The target is a bacterial glyoxalase.

Target sequence: MASDLYLAEIGQIALNVRDVDASAEFYQQKLGMQLLFKAPPGLAFFTNGSVRLMLSAPENGDFTASSSIIYYEVDDIDTTTSALRGKGVHFTGEPHMIARMPDHELWMAFFNDLDGNQLALMEERR

Starting minibinder: LSYEEFYEIMRRAAIEIARELARRRGVSASESNIEDFAASVVEGEAGRGLTLEEWAEFIRTGEMREKLREISEFYLEVLEEMQRRRAAR

Backbone model:
């Protein structure tokens, strides 16, 4: 049982990008994400359910890709992977099973954004 | 109304609300930045794929203006924090 200190909800995730306008177009048009607003210079915000996704560009070009991976739940990983590939999104491999649970299989597929930030699709297949 | 007319209504409201909130908070925001912010809010909302009927309801119920107020308050908090960090240098 957790103590009185309790970190439970994620409010915002930040990703480093080189060009906020190009990346906002990628996330909106290719990944189908909901743009919330841009805050020039160098910031764009998207909604990911209850979580805010912030795209952030470095001021002086000292870019370092984010090391964390965001996993997006999808209903049909094969169909979604095919659709994103058709839009030019680069997947580093095919959808594959990661684990077998008592009541489902966990499937994942990994892809990169314009700046090499790794992202993933995940499906709990029954 | 047409989609373009709904977009223009939202854009004008976003500018109005952001401008007023910036004034009340004493946050410096250039007119061009407020205009770019407002355009991006409309761009995002247009991407949701609402029907014309849903757009009309969004405006009629006051949901649009409430959303614009919430987003604009956050935008100004972001600007204020950026300005505070610059001043602390």
């Amino acid at each position: 049982m957790a103590s009185d200190l309790y970190l439970a909800e994620i409010g915002q995730i930040a990703l480093n990008v080189r060009d906020v306008d190009a990346s906002a177009e990628f996330y909106q048009q290719k990944l189908g994400m909901q743009l919330l607003f841009k805050a020039p210079p160098g910031l764009a915000f998207f909604t990911n359910g209850s979580v805010r996704l912030m795209l952030s560009a470095p001021e002086n070009g000292d870019f370092t890709a984010s090391s964390s991976i965001i996993y997006y739940e999808v209903d049909d990983i094969d169909t979604t992977t095919s659709a994103l590939r058709g839009k030019g999104v680069h997947f580093t491999g095919e959808p594959h099973m990661i684990a077998r649970m008592p009541d489902h299989e966990l499937w994942m597929a990994f892809f990169n954004d314009l700046d090499g930030n790794q992202l993933a699709l995940m499906e709990e297949r029954r | 109304l047409s989609y373009e007319e709904f977009y223009e209504i939202m854009r004008r409201a976003a500018i109005e609300i952001a401008r007023e909130l910036a004034r009340r908070r004493g946050v410096s925001a250039s007119e061009s930045n407020i205009e770019d912010f407002a355009a991006s809010v409309v761009e995002g909302e247009a991407g949701r794929g609402l029907t014309l009927e849903e757009w009309a309801e969004f405006i009629r119920t006051g949901e649009m203006r409430e959303k614009l107020r919430e987003i604009s308050e956050f935008y100004l908090e972001v600007l204020e924090e950026m300005q505070r960090r610059r001043a602390a240098r």

All the structures and outcomes here come from a model's predictions, and none from experiment.

## Step 1: E73L

We begin with E73L, in the binder's fourth helix, and it is predicted to be harmless. Neither glutamate nor leucine keeps in touch with the target, which probably explains why losing the charge matters so little. The starting design remains the current lead.

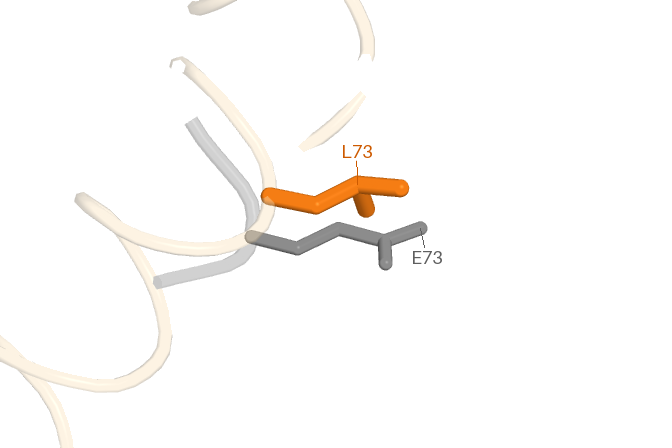
E73L has no target residue near enough to draw; close-ups show the old side chain in gray, the new in orange and target residues in blue. Each close-up shows one of several predicted models, with close polar atoms joined by dashes; the text follows the consensus of the predictions, so the two can differ.

## Step 2: F37D

With F37D, in the second helix, predicted affinity falls sharply. The binder's F37 rests against a target phenylalanine, also numbered 37. Aspartate loses that contact, and binder S40 lets go of target F37 and K38. New contacts, including a salt bridge from binder E43 to target K38, do not compensate. A small, charged group seems a poor partner for an aromatic ring.

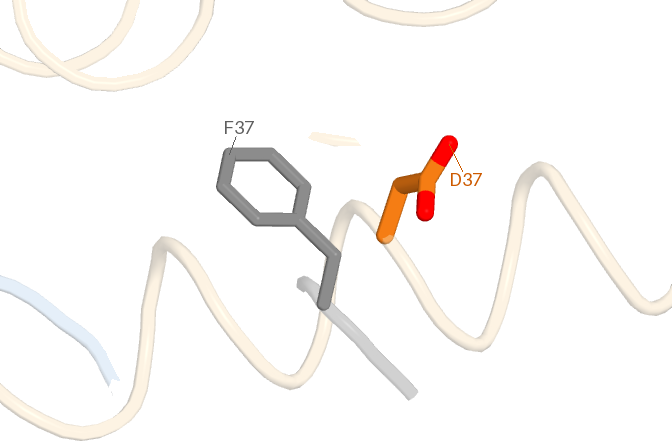
F37D, with the old binder laid onto the new pose and no target residue within drawing range.

## Step 3: E43Y/V78Y

The pair E43Y/V78Y is far inferior by the score. In the current lead, E43 on the second helix hydrogen-bonds to target Q28 and touches L35, while V78 on the fourth meets target F45. With both tyrosines, the model cannot place the binder reliably. The rings may be too bulky, but we cannot separate their effects.

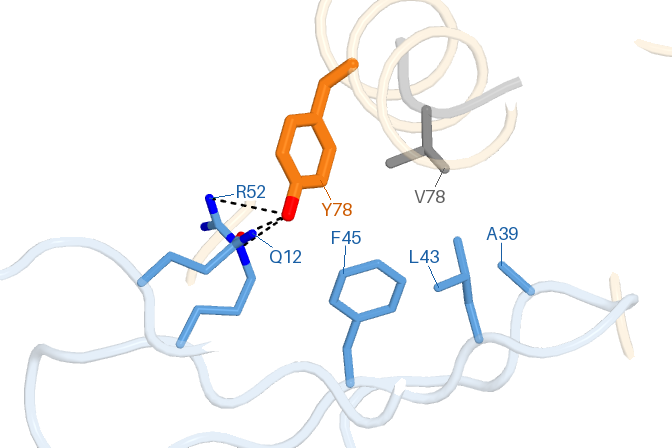
V78Y with target Q12, A39, L43, F45 and R52.

## Step 4: S40N/V78P

S40N/V78P is expected to reduce affinity greatly, and the binding arrangement becomes uncertain. Binder S40 normally nestles against target F37 and K38, hydrogen-bonding to the K38 backbone. Asparagine may not fit there, and proline may distort the helix that faces target F45. Either could be responsible.

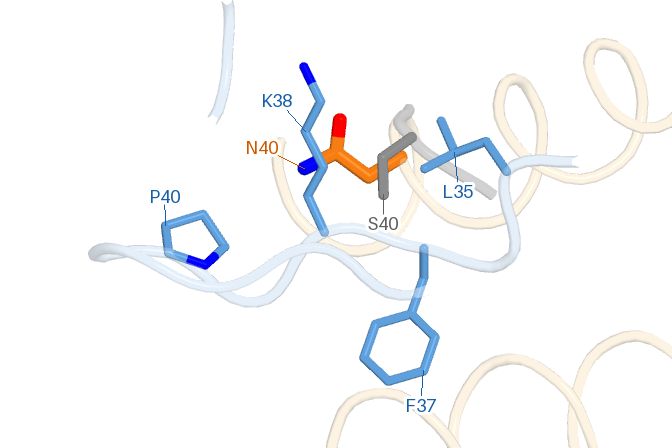
S40N, laid onto the earlier design's pose, with target L35, F37, K38 and P40.

## Step 5: F74W

F74W leaves predicted affinity about level. In the fourth helix, phenylalanine lies against target F37, F45 and R52. Tryptophan keeps F37 and R52 and trades F45 for L36. There appears to be room for a larger ring but no reward, so the current lead stays.

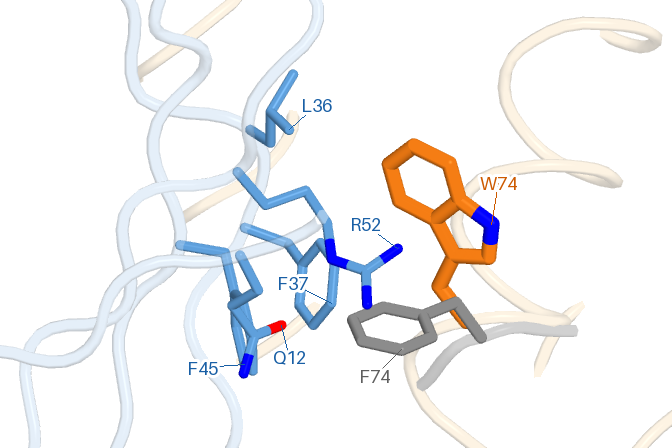
F74W with target Q12, L36, F37, F45 and R52.

## Step 6: G44D

The predicted effect of G44D is negative. This second-helix glycine hydrogen-bonds through its backbone to target Q34, whereas aspartate only grazes Q34, L35 and L36. Binder E43 loses its bond to target Q28 and its contact with L35, and binder Y75 slides from target F37 toward P40. Having no side chain probably lets the helix come close here.

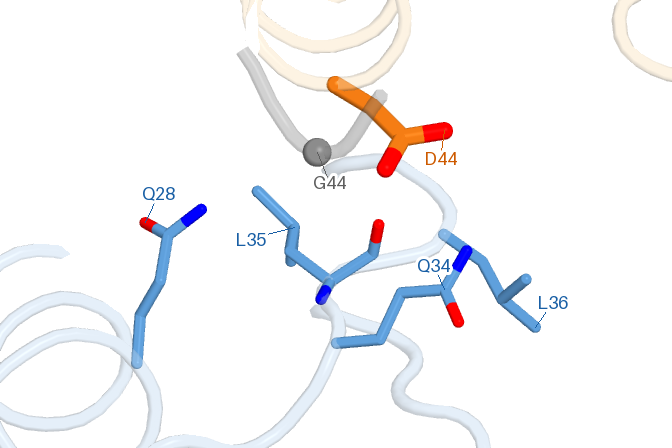
G44D with target Q28, Q34, L35 and L36.

## Step 7: F6A/D36E

F6A/D36E is superior by the score and becomes the current lead. Position 6, in the first helix, stays clear of the target. In the second helix, D36 only brushes target P40, while the longer glutamate settles against it. Yet E36 also nears the like-charged target D21, and binder E43 loses its hydrogen bond to Q28. The contacts do not fully explain the gain, and neither mutation can claim it alone.

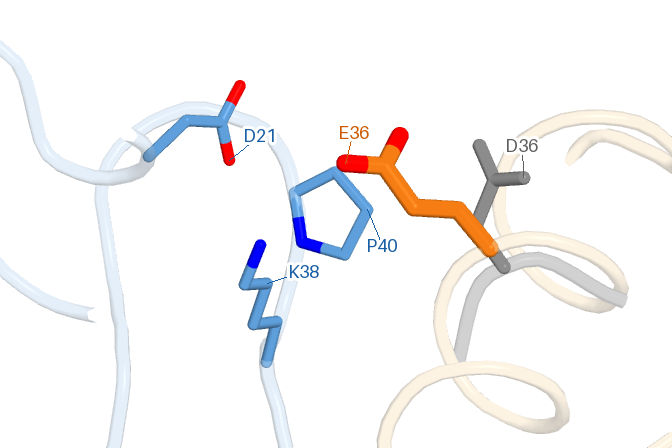
D36E with target D21, K38 and P40.

## Step 8: N33Y/F37A

N33Y/F37A is predicted to be very harmful. In the current lead, binder N33 touches target P40, and binder F37 meets target F37. Neither replacement holds on to the target, and binder E36 and E43 come away from P40 and Q28, respectively. Losing the ring fits what we saw with F37D, though the tyrosine may contribute.

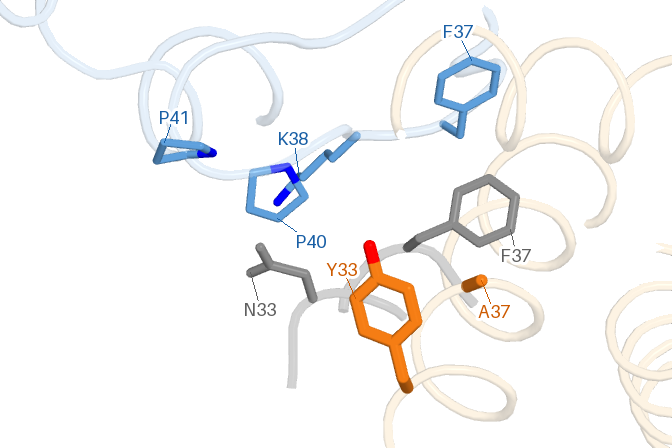
F37A and N33Y with target F37, K38, P40 and P41.

## Step 9: V78M/R89A

Predicted affinity falls with V78M/R89A. Methionine keeps valine's contact with target F45 and reaches L43 too, but alanine removes the salt bridge from the binder's terminal R89 to target E59. Binder R48 also leaves target Q34, and Y75 shifts from target F37 to P40. The cost could lie in the lost charge pair or in a longer side chain nudging the helix.

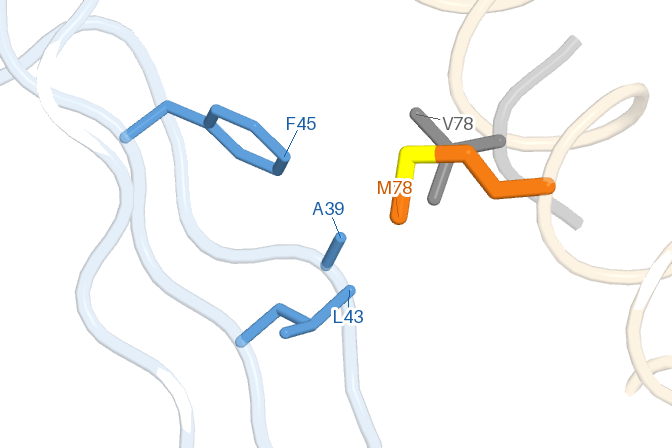
V78M with target A39, L43 and F45.

## Step 10: R48E/F74N

For R48E/F74N, the predicted effect is strongly negative, and no dependable complex emerges. Binder R48, in the second helix, had leaned on target Q34, and F74 had covered target F37, F45 and R52. One mutation reverses a charge and the other puts a polar amide on a largely hydrophobic surface. Both are plausible causes.

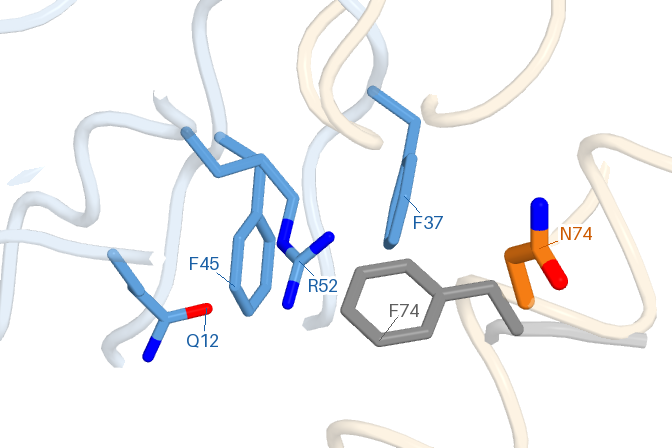
F74N, laid onto the earlier design's pose, with target Q12, F37, F45 and R52.

## Step 11: E43L/F74W

E43L/F74W is expected to reduce affinity severely. The model no longer settles on a placement, so we cannot see what replaces the contacts of binder E43 with target Q28 and L35, or those of F74. Tryptophan alone was tolerated in the starting design, which points suspicion at the leucine.

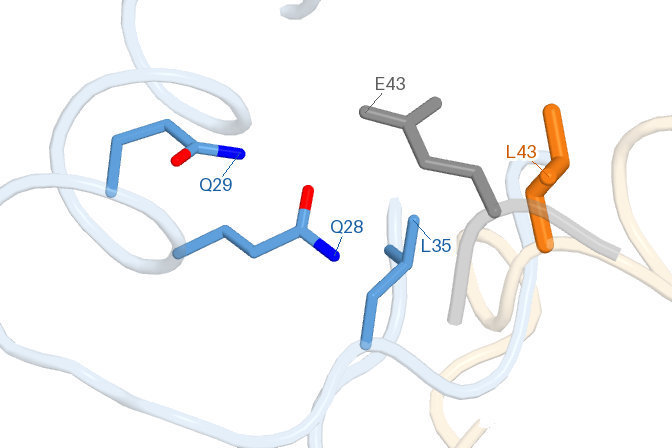
E43L, laid onto the earlier design's pose, with target Q28, Q29 and L35.

## Step 12: E43M

On its own, E43M is far inferior by the score, again with an uncertain placement. Tyrosine, leucine and methionine all lack glutamate's carboxylate, so this spot by target Q28 and L35 seems to prefer that charged, polar tip. The hydrogen bond to Q28 cannot be the whole reason, because the current lead does without it.

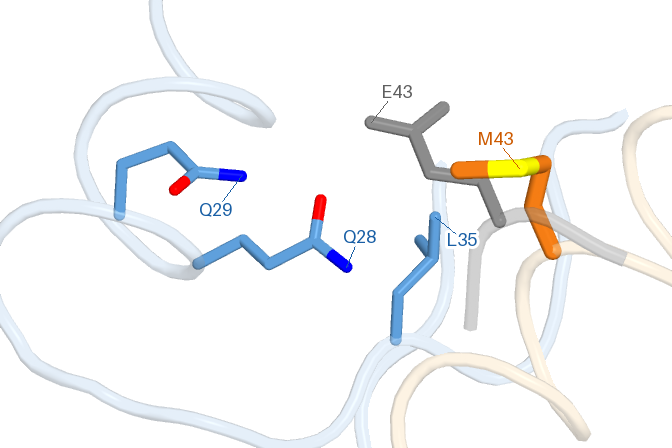
E43M, laid onto the earlier design's pose, with target Q28, Q29 and L35.

## Step 13: S28P

S28P has an essentially neutral predicted effect. Neither residue engages the target from this binder loop, and a loop can often accommodate proline's rigid backbone. The mutation is not carried forward.

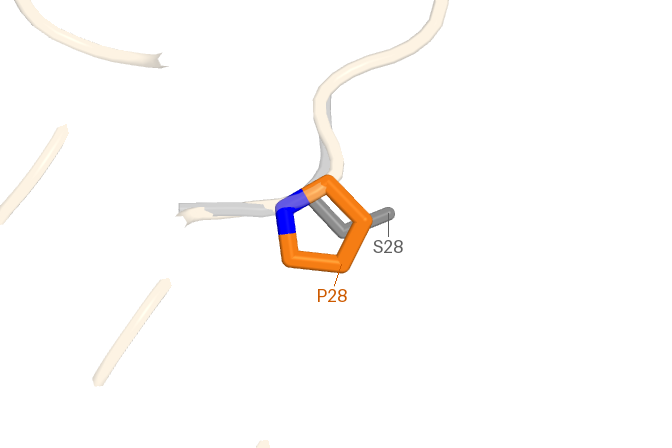
S28P, too far from the target for any of its residues to be drawn.

## Step 14: M82L

M82L is predicted to be harmless. Toward the end of the fourth helix, methionine touches target P41, and leucine touches target L43 instead. One hydrophobic contact seems about as good as the other, and we keep the current lead.

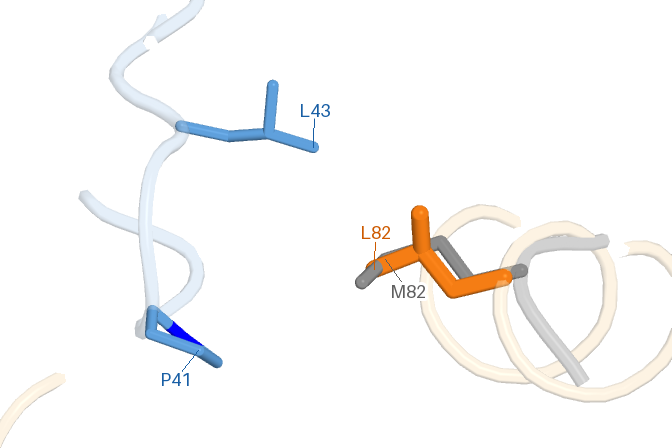
M82L with target P41 and L43.

## Step 15: F74M

With F74M, predicted affinity rises, and we have a new current lead. Methionine gives up the ring's contacts with target F45 and R52, keeps F37 and adds L36. Binder I71 also meets target L36, and E43 recovers its hydrogen bond to Q28. Tryptophan reached L36 without a gain, so the benefit may come from a slimmer, flexible side chain letting its neighbours settle.

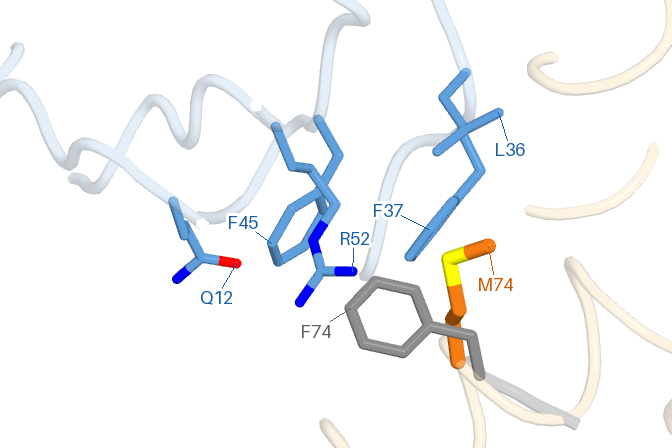
F74M with target Q12, L36, F37, F45 and R52.

## Step 16: F37L/Y75I

F37L/Y75I is predicted to be very harmful. Both original binder rings lie against target F37, and Y75, in the fourth helix, also reaches A39. With aliphatic replacements, the model finds no trustworthy arrangement. Hydrophobicity alone appears insufficient at one or both positions.

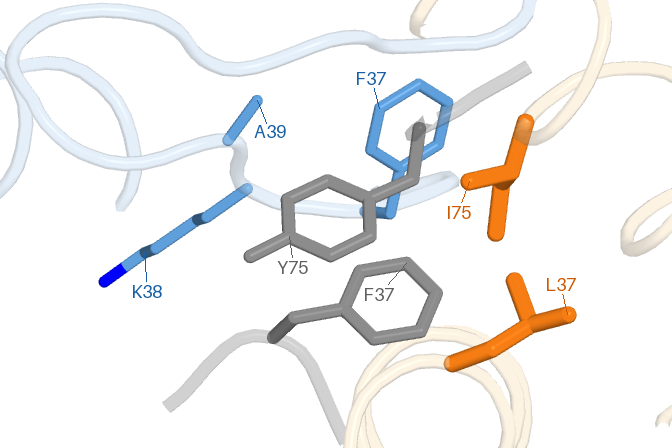
Y75I and F37L with target F37, K38 and A39.

## Step 17: V41M

Predicted affinity falls steeply with V41M. Valine, in the second helix, sits against target F37, while the longer methionine only skims L36 and F37. Binder N33 loses target P40, and E43 loses its bond to Q28 and its contact with L35. The extra length probably pushes the helix out of place.

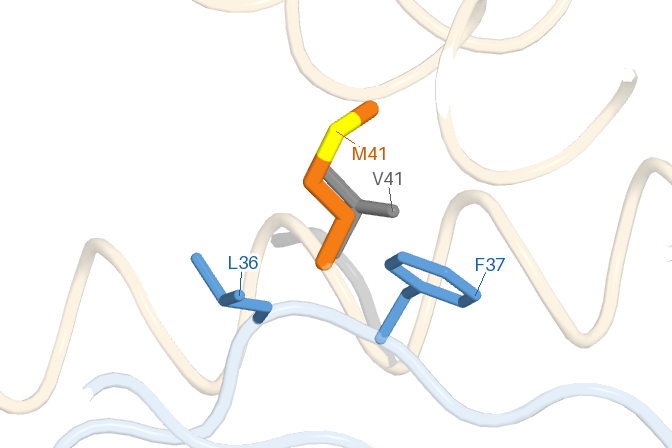
V41M with target L36 and F37.

## What the target wants

The best design carries F6A/D36E/F74M. It is superior to the start by the score, and the model is confident of its interface.

Its sequence: LSYEEAYEIMRRAAIEIARELARRRGVSASESNIEEFAASVVEGEAGRGLTLEEWAEFIRTGEMREKLREISEMYLEVLEEMQRRRAAR

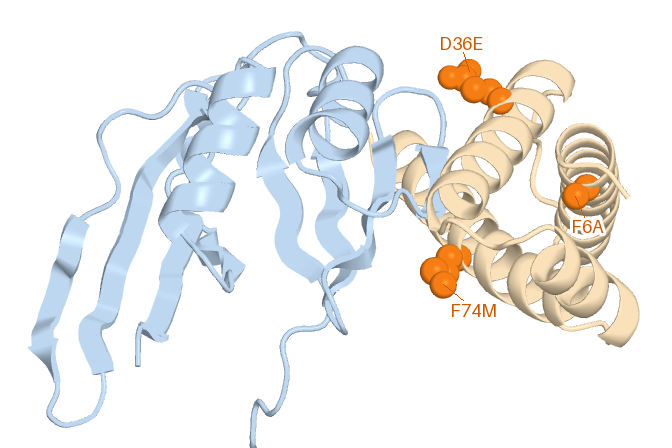
The whole final complex, with the target pale blue, the binder pale orange and the side chains that differ from the start as orange spheres.

The predictions favor a snug, largely hydrophobic cover over target F37 and its neighbouring strand residues, supplied by binder F37, V41, I71, M74 and Y75, with V78 against target F45. They favor phenylalanine at binder position 37, compact valine at 41 and flexible methionine at 74. The case for keeping Y75 and V78 rests on paired mutations.

Along the binder's second helix, they favor small residues where it meets the target's backbone: glycine at 44 by target Q34 and, less certainly, serine at 40 by K38. Glutamate is preferred at 43, beside target Q28. Binder N33 and E36 against target P40, R48 against Q34 and R89 paired with E59 complete the interface, though none is tested alone.

The changes to avoid, by these predictions, are removing the ring at binder position 37, lengthening the side chain at 41, adding an aspartate at 44 and trading the glutamate at 43 for a hydrophobic residue.